# Nanobody replacements against a Rothia RusA endonuclease

The target is a RusA family crossover junction endodeoxyribonuclease from Rothia, possibly a single domain of it. The site comprises its N-terminal strand, part of a helix and the following loop, and a loop and strand near the C-terminus.

Target sequence: MQEVSFFVPGVPVPQGSKNAGVRNGRAFMYEANKKHKPWRKKIQDAAEQYRGAFAGETPVHIEETYVFERPPSVKPSKRPHMCVKPDLDKLERSTGDSVSAAKVWQDDSRVVSRFSQKLYEDETHLPLGAHITIREVTE

Starting nanobody (VHH): QVQLVESGGGLVQAGGSLRLSCAASGFTVAGILMYWYRQAPGKEREWVAAIYGIGDTAEYADSVKGRFTISRDNAKNTVYLQMNSLKPEDTAVYYCYVLRGGQYWGQGTQVTVSA

Co-folded model of the target and the binder:
Amino acid sequence: MQEVSFFVPGVPVPQGSKNAGVRNGRAFMYEANKKHKPWRKKIQDAAEQYRGAFAGETPVHIEETYVFERPPSVKPSKRPHMCVKPDLDKLERSTGDSVSAAKVWQDDSRVVSRFSQKLYEDETHLPLGAHITIREVTE
Amino acid sequence: QVQLVESGGGLVQAGGSLRLSCAASGFTVAGILMYWYRQAPGKEREWVAAIYGIGDTAEYADSVKGRFTISRDNAKNTVYLQMNSLKPEDTAVYYCYVLRGGQYWGQGTQVTVSA
Repeated sequence: MQEVSFFVPGVPVPQGSKNAGVRNGRAFMYEANKKHKPWRKKIQDAAEQYRGAFAGETPVHIEETYVFERPPSVKPSKRPHMCVKPDLDKLERSTGDSVSAAKVWQDDSRVVSRFSQKLYEDETHLPLGAHITIREVTE
Repeated sequence: QVQLVESGGGLVQAGGSLRLSCAASGFTVAGILMYWYRQAPGKEREWVAAIYGIGDTAEYADSVKGRFTISRDNAKNTVYLQMNSLKPEDTAVYYCYVLRGGQYWGQGTQVTVSA
């Protein structure tokens, strides 16, 4: 069974939202979250050593745990879980795009199952960042 | 089954060094994300270091950066924590840890740093 795992320290950044703007009288769309590109590069760099690990039509399972700093104003007694942005599905898309760019798998369609969670640091023993495991599904 | 066994702890004077070992069985450590943690008396368990990948990429908590080195010997299926310039605040039980479908902890090894 093929398995890879890695840790990306830092602040996880979701796939950016599109915003509308006007320049020279023309409408255009732009990336709302300017930090998205550096975070995706960090994931890609951490994943690149696993290039080709899941070749072809190999089905995979991915586990993603995103750990965030709890702001001082957000008390564990009032809000134990991270029910705020960024959206978990957008974090998943950012990771999937980055892993695809690293050529760890052929494309996202190989992911047949996943488990993802978004936690404050005090809900876990894990350090801040993204903790990612990818393994081959063998029935 | 996955098992982790730490060793190498002991009593050491401040400024000294120790090397901890984490022998793994039930899986191969090569390339796998593995961690060291510690727990001081009366405190929460805290992360110390992580190692992953074929190139043995390492990450450290700020409190140990520059003093501790995580490494592994894939032939021995063992992960190490080299601890240099030890301080009394490094006194703790040290645990190795892996997340593989579940959480797996070793039983820990005591490190005591005297002033």

Numbering is sequential along each chain and follows no antibody scheme. All structures and outcomes here are computed, and none is a laboratory measurement.

In the starting design, CDR1 L33 lies against target S5, F6 and F7, while CDR2 meets target Q49 and Y50. Binder framework residues Y37 and W105 touch target H125. Each mutant is built on and compared with the current lead, initially this design.

## G31A and G53E

Binder G31 in CDR1 and G53 in CDR2 both hydrogen-bond to target Y50 through their backbones. With alanine and glutamate in their places, the mutant ranks far lower. No reliable binding pose emerges, perhaps because one or both positions lack room for a side chain.

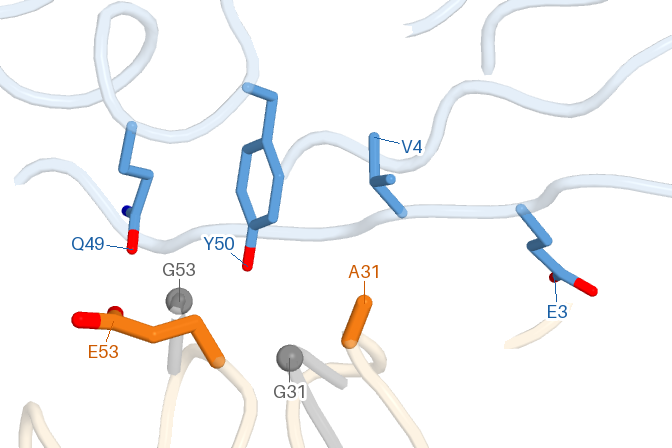
G53E and G31A near target E3, V4, Q49 and Y50, with old side chains gray, new ones orange and target residues blue. The close-ups each come from a single predicted structure, whose polar contacts are dashed; the text goes by what most predictions agree on, which may be fewer bonds.

## Y35W, G53S and Y97Q

Binder Y35 rests against target L126, P127 and H131, hydrogen-bonding to the last. Binder G53 bonds to target Y50, and CDR3 Y97 grazes target L126. Predicted affinity decreases sharply, and the nanobody's placement becomes uncertain. Tryptophan may fit poorly where the tyrosine bonded, though any of the three replacements could be responsible.

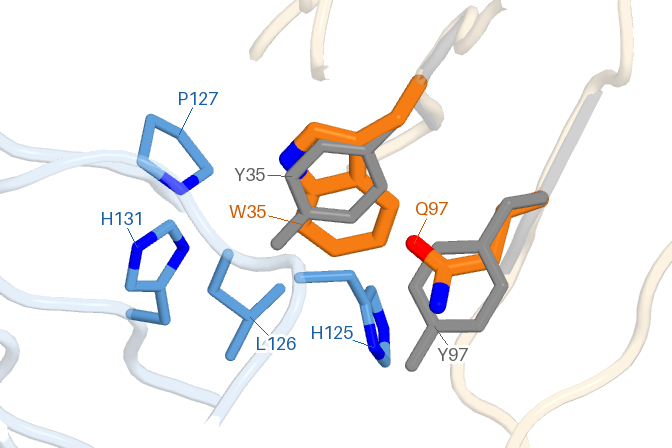
Y35W and Y97Q, overlaid on the current lead's pose, with target H125, L126, P127 and H131.

## Y35D, Y52L and I54V

Here binder Y35 changes along with Y52, which contacts target F6 and A46, and I54, whose backbone bonds to target Q49. Predicted binding is greatly reduced. There is no dependable pose, plausibly because removing two aromatic rings strips away much of the packing surface.

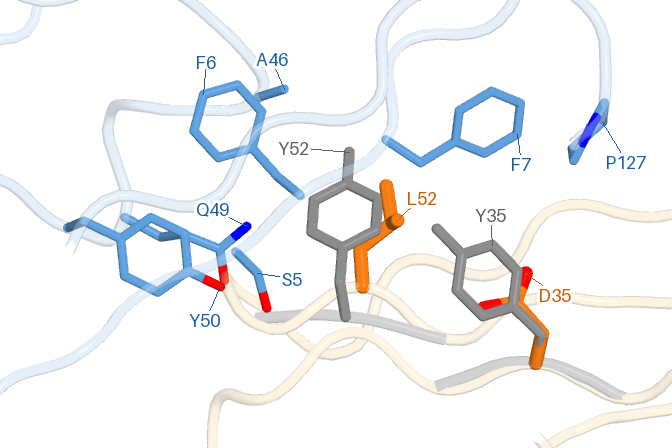
Y52L and Y35D, overlaid on the current lead's pose, near target F6, F7, A46 and P127.

## V29T and I54R

CDR1 V29 has no consistent target contact, and CDR2 I54 offers only its backbone bond to target Q49. The mutant ranks higher and becomes the current lead. T29 still lacks a steady partner, but R54 hydrogen-bonds to the backbone of target Q49 and R51 and lies against Y50. Arginine's reach and hydrogen-bond donors probably suit this loop's carbonyls, although its effect is not isolated.

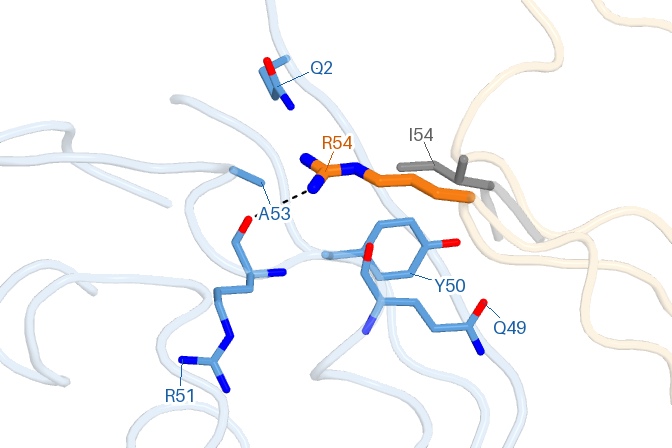
I54R beside target Q49, Y50 and R51.

## G31F and R100S

Binder G31 now bonds through its backbone to target S5 and Y50, while CDR3 R100 forms a salt bridge with target E3. Together, these replacements are expected to hurt badly. The complex has no trustworthy pose, which could reflect crowding by phenylalanine, loss of the charge pair, or both.

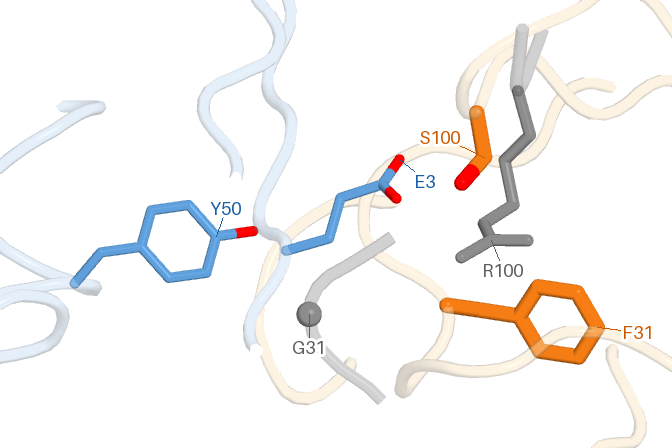
G31F and R100S, overlaid on the current lead's pose, with target E3 and Y50.

## G53L and E59M

In CDR2, G53 bonds to target Y50, and E59 sits against target F7 and P9. Predicted affinity is much lower with leucine and methionine. No clear binding arrangement remains. Position 53 may need glycine's small size or backbone freedom, but E59M could also contribute.

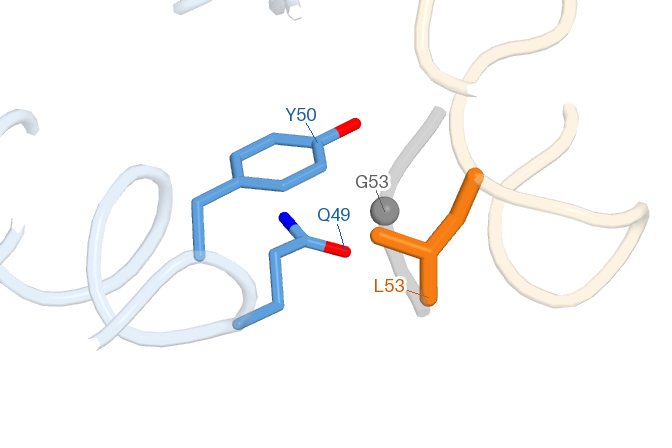
G53L next to target Q49 and Y50.

## G53Q, R54F and Y97F

Binder G53 and R54 hold the target loop from Q49 to R51, and binder Y97 brushes target L126. This mutant ranks far below the current lead and cannot be placed reliably. Phenylalanine cannot supply arginine's side-chain hydrogen bonds, which may compound the loss of the neighboring glycine.

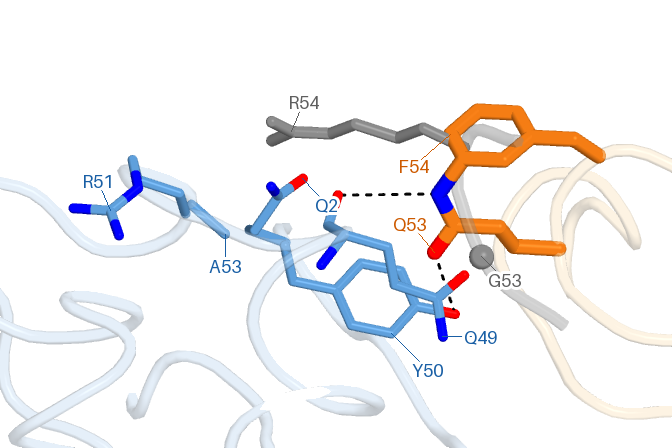
G53Q and R54F with target Q49, Y50 and R51.

## A30S and R100S

Binder A30 has no lasting target contact, while R100 pairs with target E3. With serine at both positions, predicted affinity increases greatly, and the mutant becomes the current lead. S100 hydrogen-bonds to target E3, and S30 gains no steady contact. A short polar side chain may fit better beside the glutamate, but the contacts do not explain so large a gain. The result suggests that G31F was the main problem in the earlier R100S mutant.

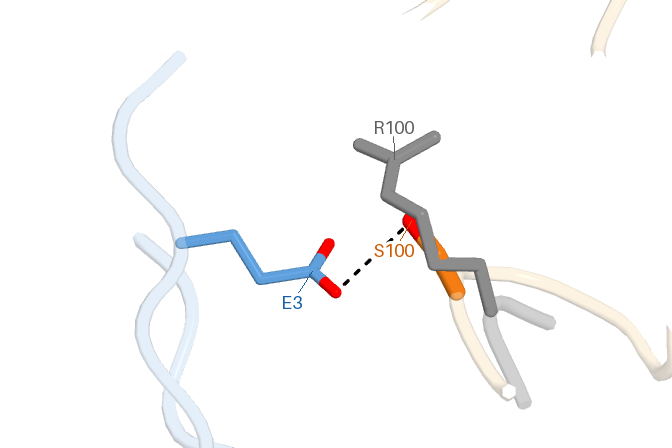
R100S beside target E3.

## Y52F and G53W

Binder Y52 nestles against target F6 and A46, next to the bond from binder G53 to target Y50. Replacing both reduces predicted binding severely and leaves the pose unresolved. Y52F removes only a hydroxyl, so the bulky tryptophan is the likelier cause.

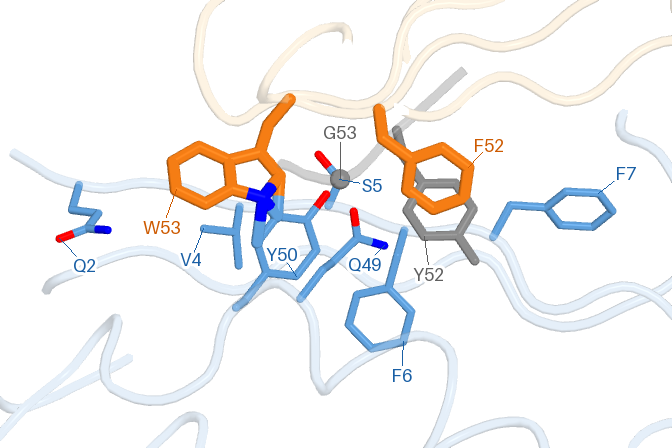
Y52F and G53W near target F6, Q49 and Y50.

## A50Y and R54W

CDR2 A50 lightly touches target F7, and binder R54 engages target Q49, Y50 and R51. The mutant ranks much lower.

The new tyrosine packs against target F7. W54 contacts target V4, Y50 and A53 and makes a backbone bond to Q49, but the R51 bond is gone. Binder I32, Y35 and Y97 gain packing against target V4, P127 and L126, respectively. However, binder W47 loses target F7 and P127, and binder E59 also loses F7. The larger rings seem to shift the interface, displacing contacts worth more than those they add.

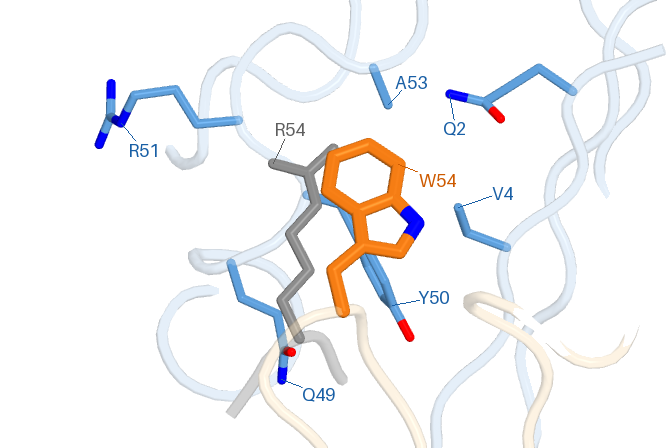
R54W among target V4, Q49, Y50, R51 and A53.

## G31A and Y52T

Binder G31 bonds to target S5 and Y50, and binder Y52 covers target F6 and A46. Predicted affinity decreases steeply, with no credible pose to inspect. Alanine may disturb the close backbone approach, while threonine probably cannot fill the space left by the ring.

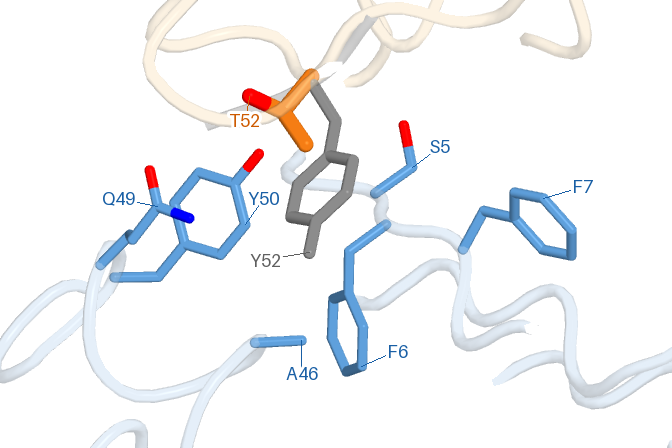
Y52T, overlaid on the current lead's pose, near target F6, A46 and Y50.

## I32L and L99I

CDR1 I32 leans on target E3, and CDR3 L99 only skims target E3 and T133. Swapping these isomers is expected to hurt considerably. The pose becomes uncertain. Side-chain branching may matter for loop shape, but these modest contacts do not account for the result.

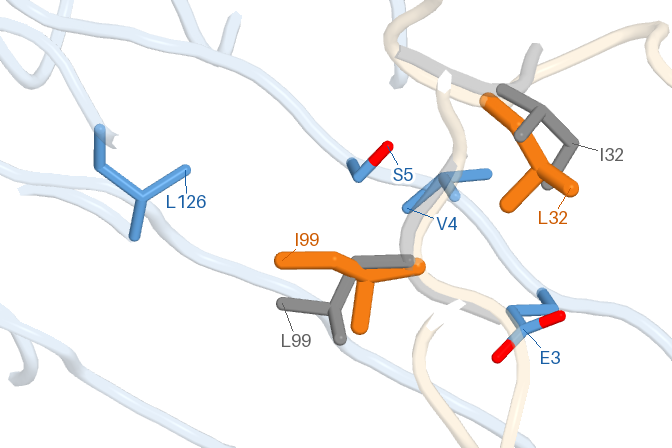
I32L and L99I with target E3, V4, S5 and L126.

## R54H, G55A and Q103N

Binder R54 contacts target Q49, Y50 and R51, binder G55 makes a backbone bond to target Q49, and CDR3 Q103 has no stable contact. Predicted binding is improved, making this mutant the current lead. H54 lies against target Y50, both H54 and A55 make backbone bonds to target Q49, and N103 remains without a steady partner. Histidine may offer a compact fit against the tyrosine, but with the R51 bond lost and no new partner, the source of the gain is unclear.

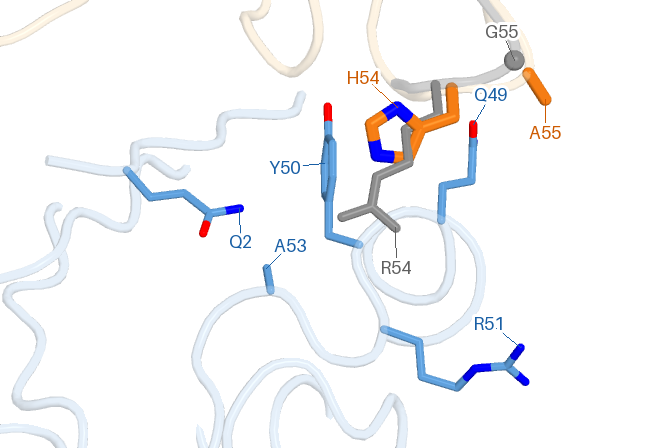
R54H and G55A beside target Q49, Y50 and R51.

## I32R and G101T

Binder I32 packs against target E3, while CDR3 G101 just reaches target R135. Predicted affinity is far lower for this pair. R32 only grazes target E3 and S5, forming no salt bridge, and T101 remains in marginal contact with target R135. Binder G31 loses its bond to target S5, and H54 its packing against target Y50. The long arginine may push CDR1 away from the strand.

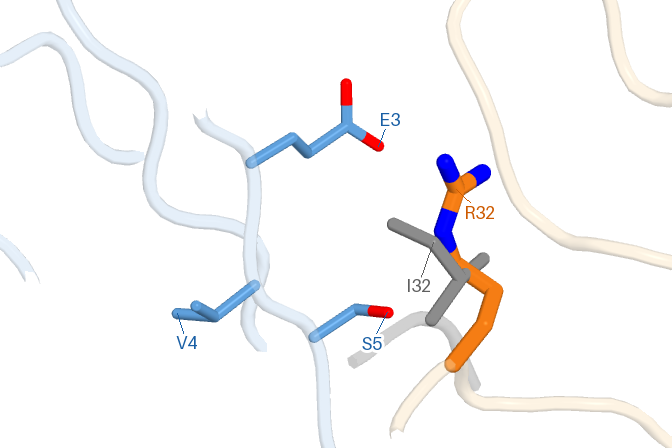
I32R near target E3, V4 and S5.

## Y97F and S100G

In the current lead, Y97 packs against and hydrogen-bonds to target H125, and S100 bonds to target E3. Without these two hydroxyls, the mutant ranks far lower. F97 merely brushes target L126, G100 has no steady contact, and the bond between binder G31 and target S5 disappears. The two polar contacts probably help seat the nanobody, though their separate contributions are unknown.

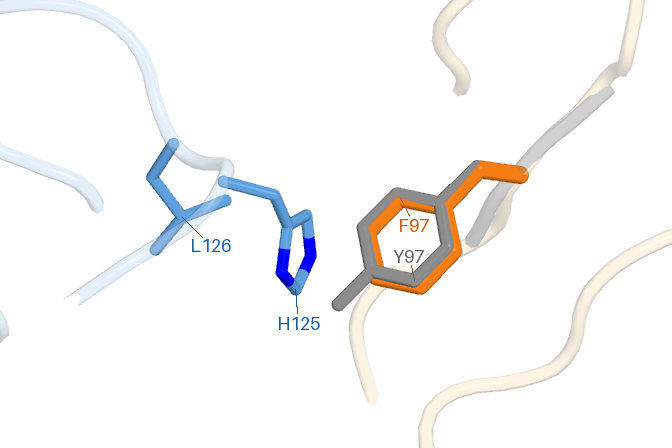
Y97F with target H125 and L126.

## The final design

The best design is the R54H, G55A and Q103N mutant, which also carries V29T, A30S and R100S. It ranks far higher than the starting nanobody, and its interface is predicted with confidence.

Final sequence: QVQLVESGGGLVQAGGSLRLSCAASGFTTSGILMYWYRQAPGKEREWVAAIYGHADTAEYADSVKGRFTISRDNAKNTVYLQMNSLKPEDTAVYYCYVLSGGNYWGQGTQVTVSA

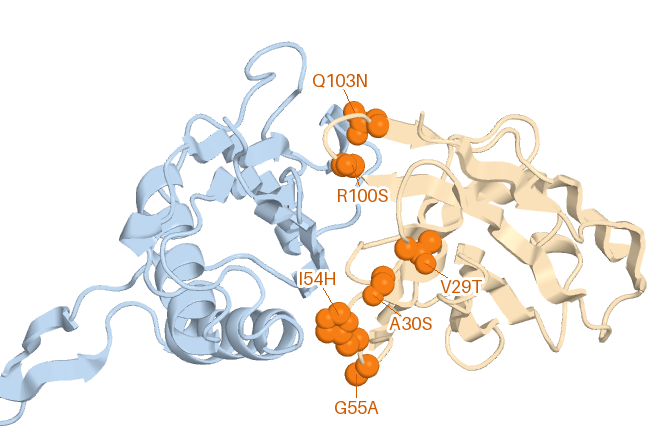
The final complex, with the target pale blue, the binder pale orange and side chains that differ from the start as orange spheres.

## What this target wants

The predictions favor close backbone contact with target S5 through binder G31 and L33. Around it, binder L33, W47, Y52 and E59 provide packing surface for the target's hydrophobic F6, F7, P9 and A46. Aromatic binder residues Y35, Y37, Y97 and W105 cover the target's H125 to H131 region, where the tyrosines also hydrogen-bond.

Elsewhere on the binder, the favored designs have histidine or arginine at 54 against the target's Q49 and Y50, with isoleucine at 32 and a small, polar serine at 100 beside target E3.

The predictions argue for keeping glycine at binder 31 and 53, although 55 accepts alanine. They disfavor mutants that replace binder Y35, Y52 or Y97, put large hydrophobic rings at 50 or 54, or remove the side chain at 100. Every mutant combines replacements, so these preferences for individual positions remain inferences.